Substitutions in a minibinder against a Rhizobiaceae solute-binding protein

The starting design was a helical minibinder of 93 residues, modelled against a solute-binding protein family 3/N-terminal domain-containing protein from Rhizobiaceae. It sat against a helical stretch of the target, with its C-terminal tail reaching to nearby residues. Every structure and outcome here reflects a computed view of the interface, and none was measured in a lab.

Target sequence: MKKLILAILLNLPATAHAETIHFLTEEYRPYNYLSDEGPSGASVDQVALIMKAVDLPYDIEVLPWPRAFALAERQPFHCVFTTGHDAERDRKFQWIEPLLIDRMVMVRREDGAAAPKSLEEAKQFVVGTQREDFSASYLKEHGFQRIDYAATLDSTLKKLVAGRVDLMMTSEKTFEAMQTGGAPVEAALTLDGKQYGIACHQDMPKEIVTRMQVELNRLIADGTQDRIFERYGLRANSVRQTAK

Starting binder sequence: DDDLSDDEIIDAIAASGFDFADADELKQFLAEVGISEEDFGPRDPGQLREHLEALVAFQRDPASPEARRSFRRMLRESPPALRRLAKLARQGR

The predicted pose of the binder on its target:
């Protein structure tokens, strides 16, 4: 009956353990990927710099996208990054952005007959992409039905040059590299940029989200974000889309 | 969108890229995302394990006629859980 003493309240110093913030992403080179040294890439470098300044414990994990997205939506203190922004998702997450702005290019052979003037017109053609490139997801998301997948960028380019596909979709940076390397290609369309950010669970403390946004704004304003992109051979986010 | 058809569920899971290695990994993920055992049909632990294994087999080889038949049979017994999982699978980047 005399167990009352046990209730004395351990005034043990609670070791002040800040909740670990779990950043989740997928394989999406060169923005985020798993290397021999762990999670790497242009988005990973920004998260690391943000969290160094915020000074809270965190980790980064590369998972299949639908698992990463679902965990961030459902688990407190989880964020998924390099996440495309749309109106429905605005209500599901708290955002730190822009982490990246990505432009896609629809590429044609210089002497090719395919010359679409819009994305809708491009759907009538066979469009090549590489299986591991982010453009494959873009084509599917936008309702393309005639997609030719190749294992490598080089195979896709060879098919385009040989006329085995009518068009290819790739990043603006990759297209510029192909032209510089002498490939007989030109842009048929340069598509509007898609904005990507860090999407944090709705219960993430708002002061933490605000602190992360302040640090991202500093990376952008002092040119650090652009220098990160240059290290990965990427076009800087500060480039605005033209009406091409 | 709230009421995905069986074919929509099948297509979403087939294209999902979840990449679960086994039933235990799937079970842990389901718990983490709040899809409970109560969202499945009868509560026989052996039947639950069979359903999880059918799902893992199907998502790893969606072209297999046998895995597809087994998964379709499971759909008739666990629609709430699989509908919720299919909705998660439809999220793009």
């Amino acid at each position: 009956m005399k167990k009352l003493i046990l209730a004395i309240l351990l005034n043990l110093p609670a070791t002040a353990h800040a909740e670990t913030i779990h950043f989740l992403t997928e394989e999406y080179r060169p923005y985020n990927y798993l290397s021999d040294e762990g999670p790497s890439g242009a988005s990973v470098d920004q998260v690391a710099l943000i969290m160094k300044a915020v000074d809270l414990p965190y980790d980064i994990e590369v998972l299949p996208w639908p698992r990463a997205f679902a965990l961030a939506e459902r688990q407190p203190f989880h964020c998924v990054f390099t996440t495309g922004h749309d109106a429905e998702r605005d209500r599901k997450f708290q955002w730190i952005e822009p982490l990246l702005i990505d432009r896609m290019v629809m590429v044609r052979r210089e002497d090719g007959a395919a010359a679409p003037k819009s994305l809708e017109e491009a759907k009538q053609f066979v469009v090549g992409t590489q299986r591991e490139d982010f453009s494959a997801s873009y084509l599917k998301e936008h309702g393309f039905q005639r997609i030719d997948y190749a294992a490598t960028l080089d195979s896709t380019l060879k098919k385009l040059v040989a006329g085995r596909v009518d068009l290819m979709m790739t990043s603006e940076k990759t297209f510029e590299a192909m032209q510089t390397g002498g490939a007989p290609v030109e842009a048929a369309l340069t598509l509007d940029g898609k904005q990507y950010g860090i999407a944090c669970h709705q219960d993430m403390p708002k002061e933490i989200v605000t602190r992360m946004q302040v640090e991202l704004n500093r990376l952008i304003a002092d040119g650090t974000q652009d220098r990160i992109f240059e290290r990965y051979g990427l076009r800087a986010n500060s480039v605005r889309q033209t009406a091409k | 969108d709230d009421d995905l058809s069986d074919d929509e569920i099948i297509d979403a899971i087939a294209a999902s890229g979840f990449d679960f290695a086994d039933a235990d990994e799937l079970k842990q993920f389901l718990a983490e995302v709040g899809i409970s055992e109560e969202d499945f049909g009868p509560r026989d632990p052996g039947q639950l394990r069979e359903h999880l294994e059918a799902l893992v087999a199907f998502q790893r080889d969606p072209a297999s006629p046998e895995a597809r038949r087994s998964f379709r049979r499971m759909l008739r017994e666990s629609p709430p859980a699989l509908r919720r999982l299919a909705k998660l699978a439809r999220q793009g980047r």

The target's Arg67 drew the most company. The binder's Phe18, Phe20 and Phe29 gathered around it, and the binder's Glu25 paired with its charge. Further along the binder's second helix, Glu32 and Val33 covered the target's Ala70, Leu71 and Arg74, while Leu88 met Ala70 from the fifth helix. The tail residues Gln91, Gly92 and Arg93 engaged a patch that included the target's Glu26, Trp65, Phe69 and Arg89. A script chose the substitutions, and each mutant was built on the running best and compared with it.

F18Y in the binder, when compared with the running best, produced far looser predicted binding. In its loop, Phe18 had rested against the target's Pro66 and Arg67, with a backbone hydrogen bond to the latter. The tyrosine version could not be placed reliably. Tyrosine adds only a hydroxyl, so this spot may have little room for a polar tip.

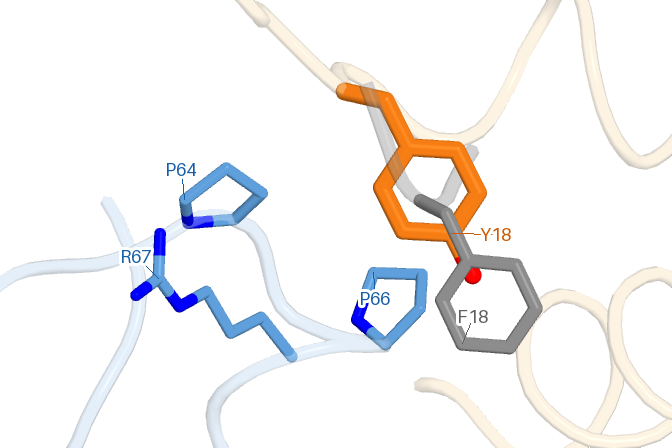
F18Y beside the target's Pro64, Pro66 and Arg67, with the old side chain in gray, the new one in orange and target residues in blue. The close-ups each come from a single predicted structure, whose polar contacts are dashed; the discussion ignores those that don't recur across predictions.

As a result of Q91Y, predicted affinity roughly held. The tail's Gln91 had leaned on the target's Phe69, whereas tyrosine found no lasting partner, which suggests that the glutamine's contact was worth little. The starting design remained the running best.

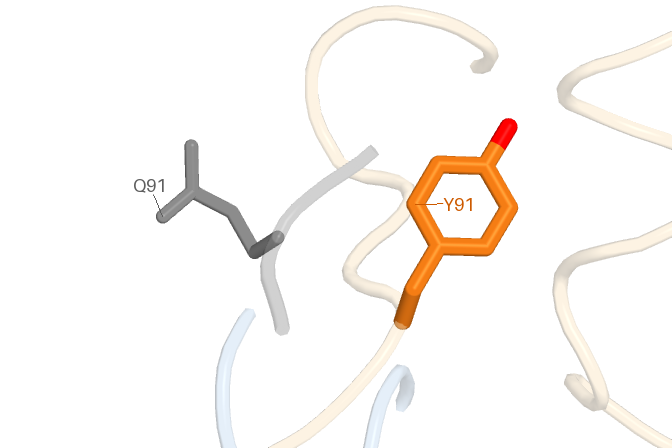
Q91Y, with the old binder laid onto the new pose and no target residue near enough to draw.

Incorporating G92P boosted predicted affinity, and this mutant became the running best. Proline kept the backbone hydrogen bonds that glycine had made to the target's Trp65 and Arg89, so the contacts do not explain the gain. Its ring restricts the backbone and may have steadied the tail in a useful shape.

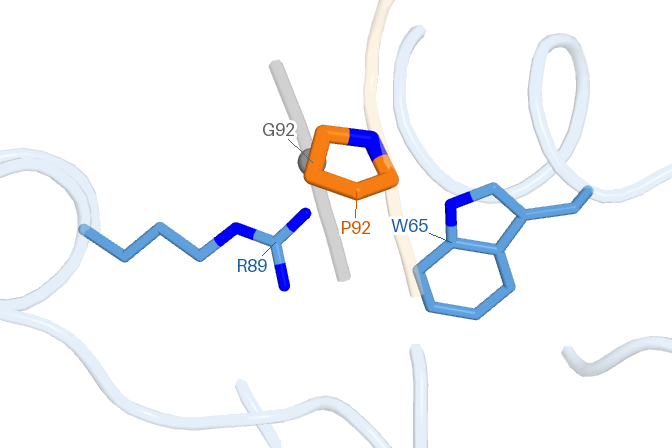
G92P with the target's Trp65 and Arg89.

Predicted affinity for the A15S mutant stayed about the same, and it was not kept. Neither alanine nor serine made consistent contact with the target from this position in the binder's first helix.

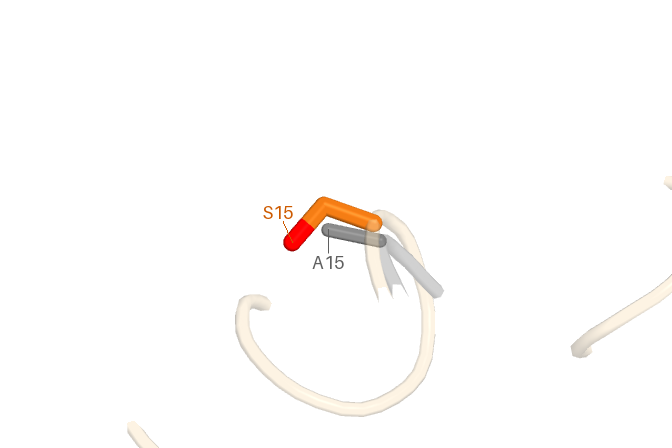
A15S, with no target residue near enough to draw.

I'd call R93V a predicted loser for binding the target, and it was dropped. The binder's Arg93 had formed a salt bridge with the target's Glu26 and backbone hydrogen bonds with its Gly84 and Arg89. Valine merely lay against the target's Trp65. A short, uncharged side chain cannot pair with a carboxylate, which probably cost the tail an anchor.

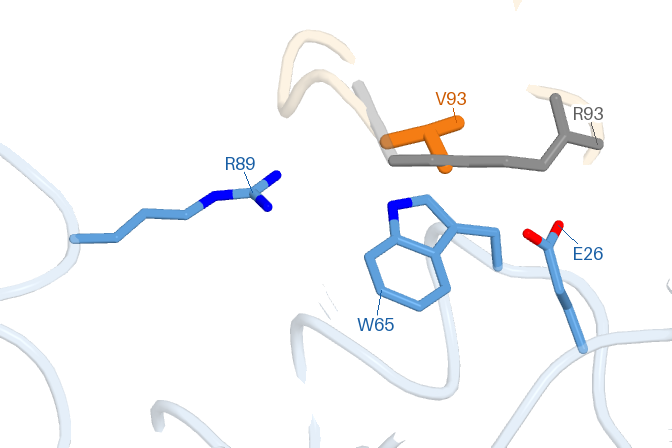
R93V with the target's Glu26, Trp65 and Arg89.

Compared with the running best, Q91E produced tighter predicted binding and was carried forward. Glutamate stayed against the target's Phe69 and gained a salt bridge to its Arg89. Two backbone hydrogen bonds went missing, from binder position 91 to the target's Trp65 and from the binder's Arg93 to the target's Gly84. The new charge pair apparently outweighed both.

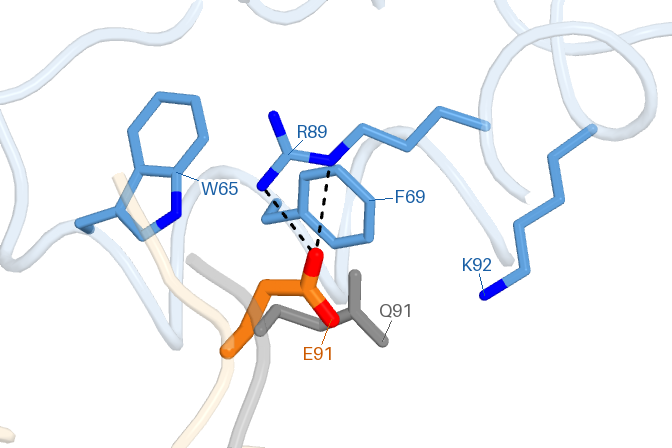
Q91E with the target's Trp65, Phe69, Arg89 and Lys92.

As a result of E91K, computed affinity decreased sharply, so Glu91 stayed. Lysine still touched the target's Phe69, but it gave up the salt bridge to Arg89 and brought a positive charge near the target's Lys92. Attraction had probably turned into repulsion.

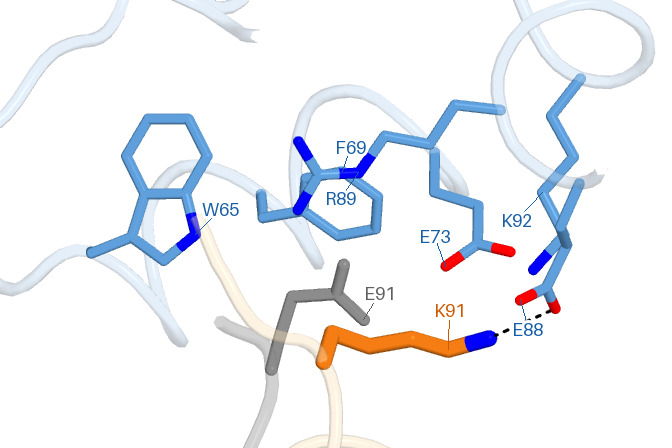
E91K with target residues including Phe69, Arg89 and Lys92.

Incorporating F20D greatly reduced predicted affinity, and the mutant was set aside. The binder's Phe20 had lain against the target's Arg67, and aspartate formed a salt bridge with that same arginine. However, the binder's Glu25 lost its own bridge to Arg67, Phe18 lost its backbone hydrogen bond, and Phe29 came off the target's Ala70. An aromatic ring can nestle against arginine's flat, charged end, and here it seems to have supported the surrounding contacts too.

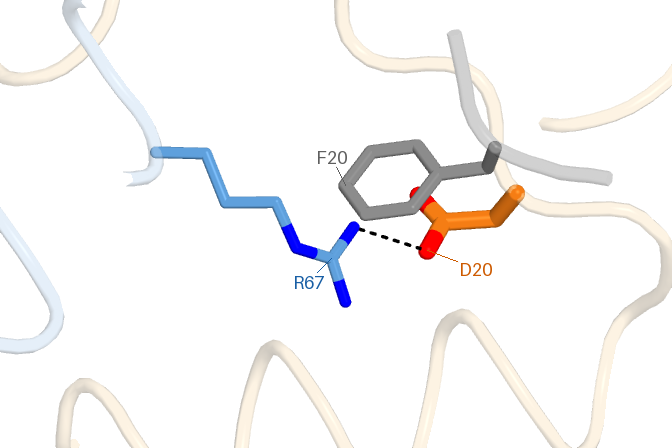
F20D with the target's Arg67.

Predicted affinity for the I10V/A15S/E32Q mutant went up, and all three substitutions joined the running best. In the binder's first helix, position 10 had no regular target contact before or after, and Ser15 just grazed the target's Arg131. In the second helix, Gln32 touched the target's Leu71 and Gln75 and kept a backbone hydrogen bond to Gln75, as glutamate had. These contacts do not explain the gain, and although A15S had been neutral alone, the credit cannot be assigned to any one substitution.

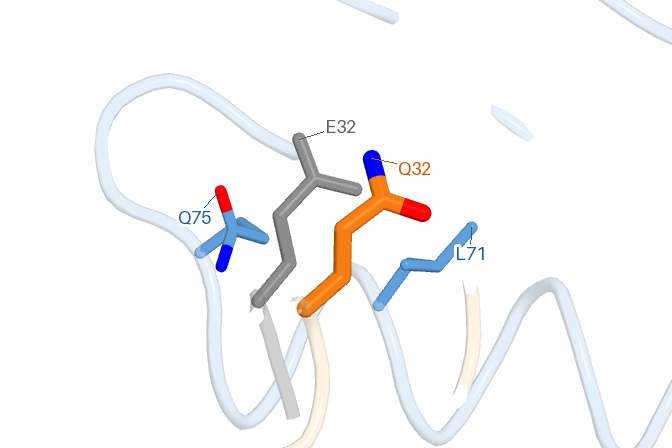
E32Q with the target's Leu71 and Gln75.

I'd call A31E neutral for predicted binding, and it was left behind. Although position 31 lay on the binder's second helix among interface residues, neither alanine nor glutamate engaged the target steadily.

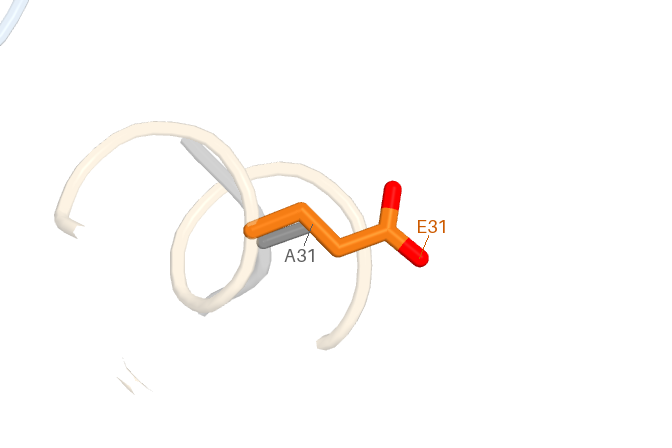
A31E, with no target residue close enough to show.

F29L produced much looser modelled binding than the running best, which kept its phenylalanine. From the second helix, Phe29 had spanned the target's Arg67, Ala70 and Leu71, but leucine reached only Arg67. That arginine also lost its hydrogen bond with the binder's Phe18, its packing with Phe20 and its salt bridge with Glu25. The tail picked up some contacts without making up the difference. Being hydrophobic was apparently not enough without the breadth of the ring.

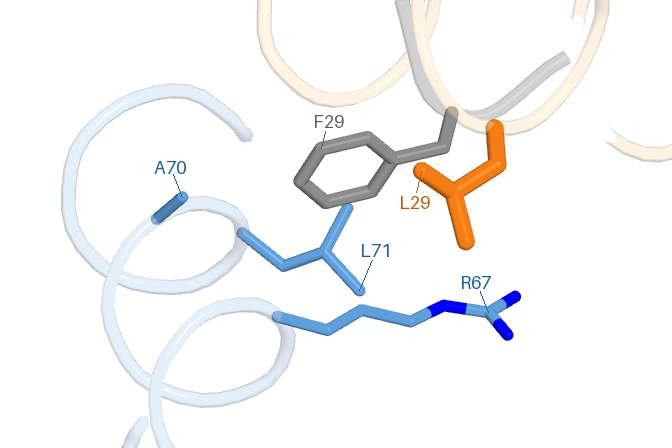
F29L with the target's Arg67, Ala70 and Leu71.

As a result of F20M/R84F/A89K, predicted affinity fell steeply, and none of the three was kept. Beforehand, the binder's Phe20 had touched the target's Arg67. On the fifth helix, its Arg84 had sat near the like-charged target Arg74, and its Ala89 had brushed the target's Pro66 and Glu132. The mutant had no dependable placement, so any benefit from removing the charge repulsion was hidden, and no single substitution can be blamed.

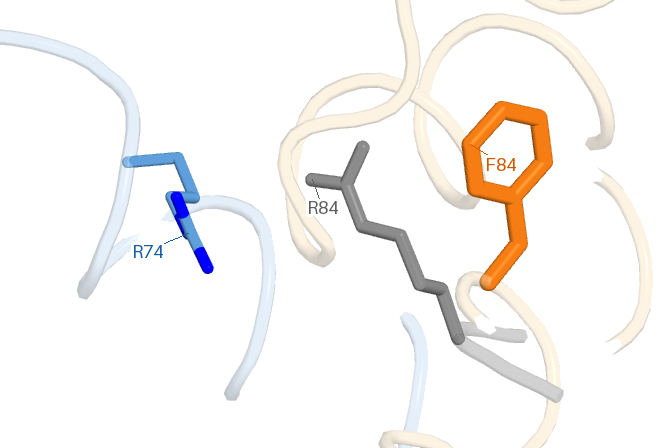
R84F with the target's Arg74, the mutant laid onto the earlier design's pose.

Incorporating V33Q cut expected affinity severely, so valine stayed. The binder's Val33 had fitted against the target's Ala70 and Arg74, and with glutamine there was no trustworthy bound arrangement. A longer, polar side chain may be a poor match for a spot that a compact, nonpolar one had filled.

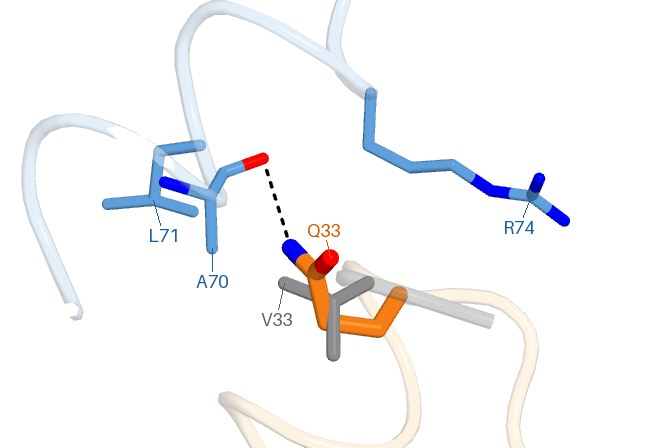
V33Q with the target's Ala70, Leu71 and Arg74.

Predicted affinity for the Q32H/L88K/E91D mutant went far down, and it was discarded. The binder's Gln32 had met the target's Leu71 and Gln75, Leu88 had covered Ala70, and Glu91 had touched Phe69 while pairing with Arg89. How the mutant sat was uncertain. A charge on a nonpolar patch or a shorter reach to the target's Arg89 could have hurt, as could the histidine, but their effects were not separated.

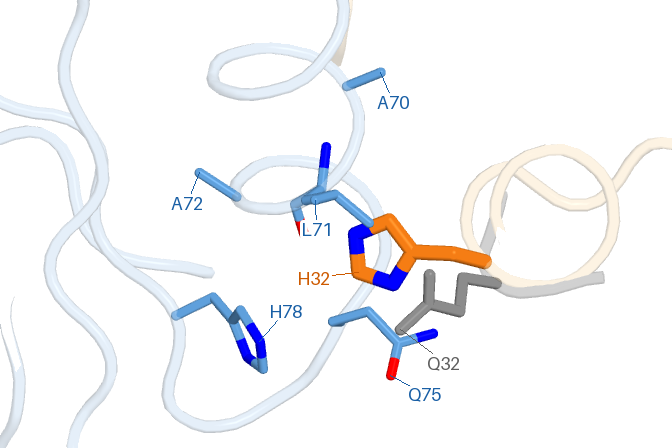
Q32H with target residues including Leu71, Gln75 and His78, the mutant laid onto the earlier design's pose.

I'd call E91V a loser for predicted binding, and glutamate was retained. Valine preserved the contact with the target's Phe69 but lost the salt bridge to its Arg89. A new backbone hydrogen bond between the binder's Val33 and the target's Arg74 did not compensate. The loss was milder than with lysine, consistent with a position that prefers negative to neutral and neutral to positive.

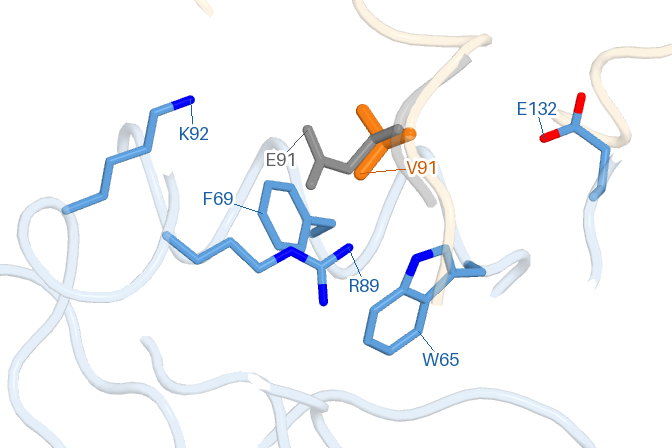
E91V with target residues including Trp65, Phe69 and Arg89.

Set against the running best, F18N gave far looser computed binding and was not adopted. Asparagine only skimmed the target's Pro64 and Arg67, giving up the packing and backbone hydrogen bond that phenylalanine had supplied. The binder's Phe29 also slipped off the target's Ala70. Together with the tyrosine result, this suggests a need for a large, wholly nonpolar side chain.

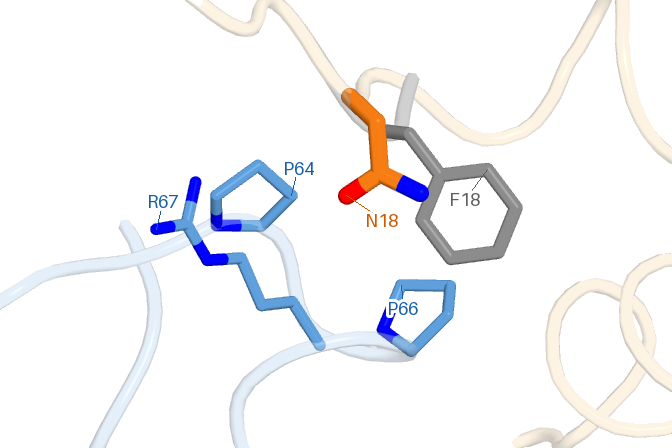
F18N with the target's Pro64, Pro66 and Arg67.

As a result of L88I, predicted affinity increased, and the mutant became the running best. From the binder's fifth helix, leucine had rested on the target's Ala70, while isoleucine reached Pro66 as well. The two are the same size but branch differently, so the gain probably came from a closer fit to this nonpolar patch.

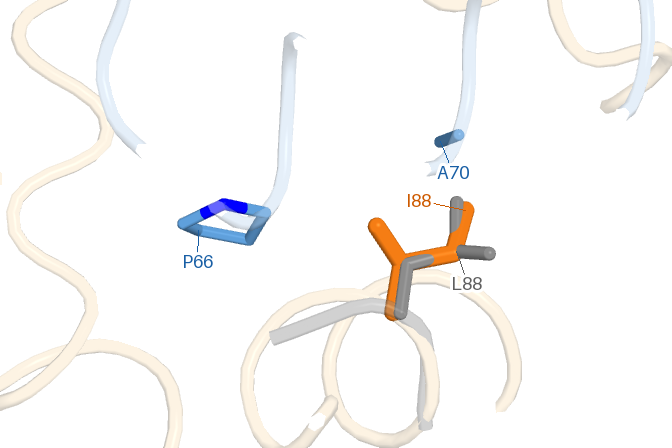
L88I with the target's Pro66 and Ala70.

Incorporating F29V reduced predicted affinity drastically, leaving the running best unchanged. The binder's Phe29 had stretched across the target's Arg67, Ala70 and Leu71, and the valine mutant found no convincing position. As with leucine, the smaller side chain presumably could not cover that surface.

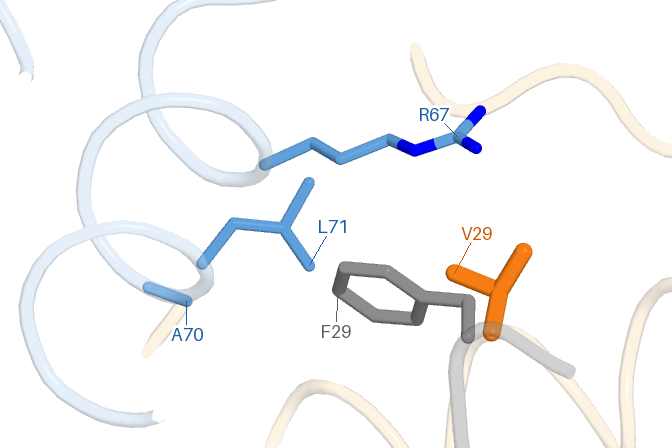
F29V with the target's Arg67, Ala70 and Leu71.

The best design overall carried I10V/A15S/E32Q/L88I/Q91E/G92P. It was predicted to bind far better than the start, and its interface was modelled with confidence.

Final binder sequence: DDDLSDDEIVDAIASSGFDFADADELKQFLAQVGISEEDFGPRDPGQLREHLEALVAFQRDPASPEARRSFRRMLRESPPALRRLAKIAREPR

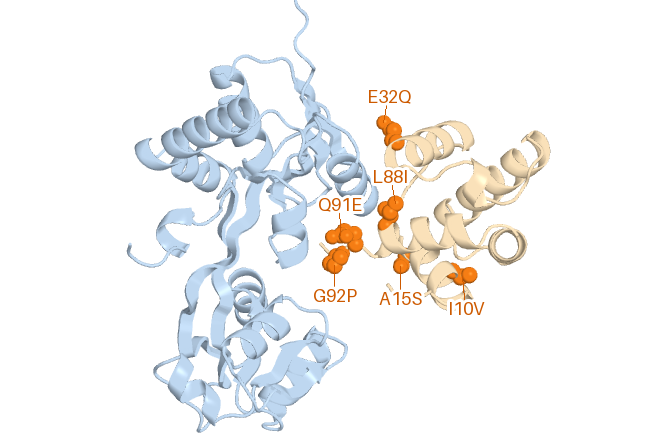
The whole final complex, with the target in pale blue, the binder in pale orange and the side chains that differ from the start as orange spheres.

Against this target, the predictions favor a binder that surrounds the target's Arg67 with phenylalanines at positions 18, 20 and 29, with Glu25 alongside as a charge partner. They favor compact, branched hydrophobic residues near the target's Pro66 and Ala70, namely valine at binder position 33 and isoleucine at 88. In the tail, they prefer glutamate at 91 for the target's Arg89, proline at 92, and arginine at 93 for the target's Glu26. The binder's Val10, Ser15 and Gln32 are supported only as a group.

The predictions argue against shrinking those phenylalanines or making them polar, even in exchange for a salt bridge. They also disfavor a longer polar residue at binder position 33, the loss of arginine at 93, and a neutral or, above all, positive side chain at 91.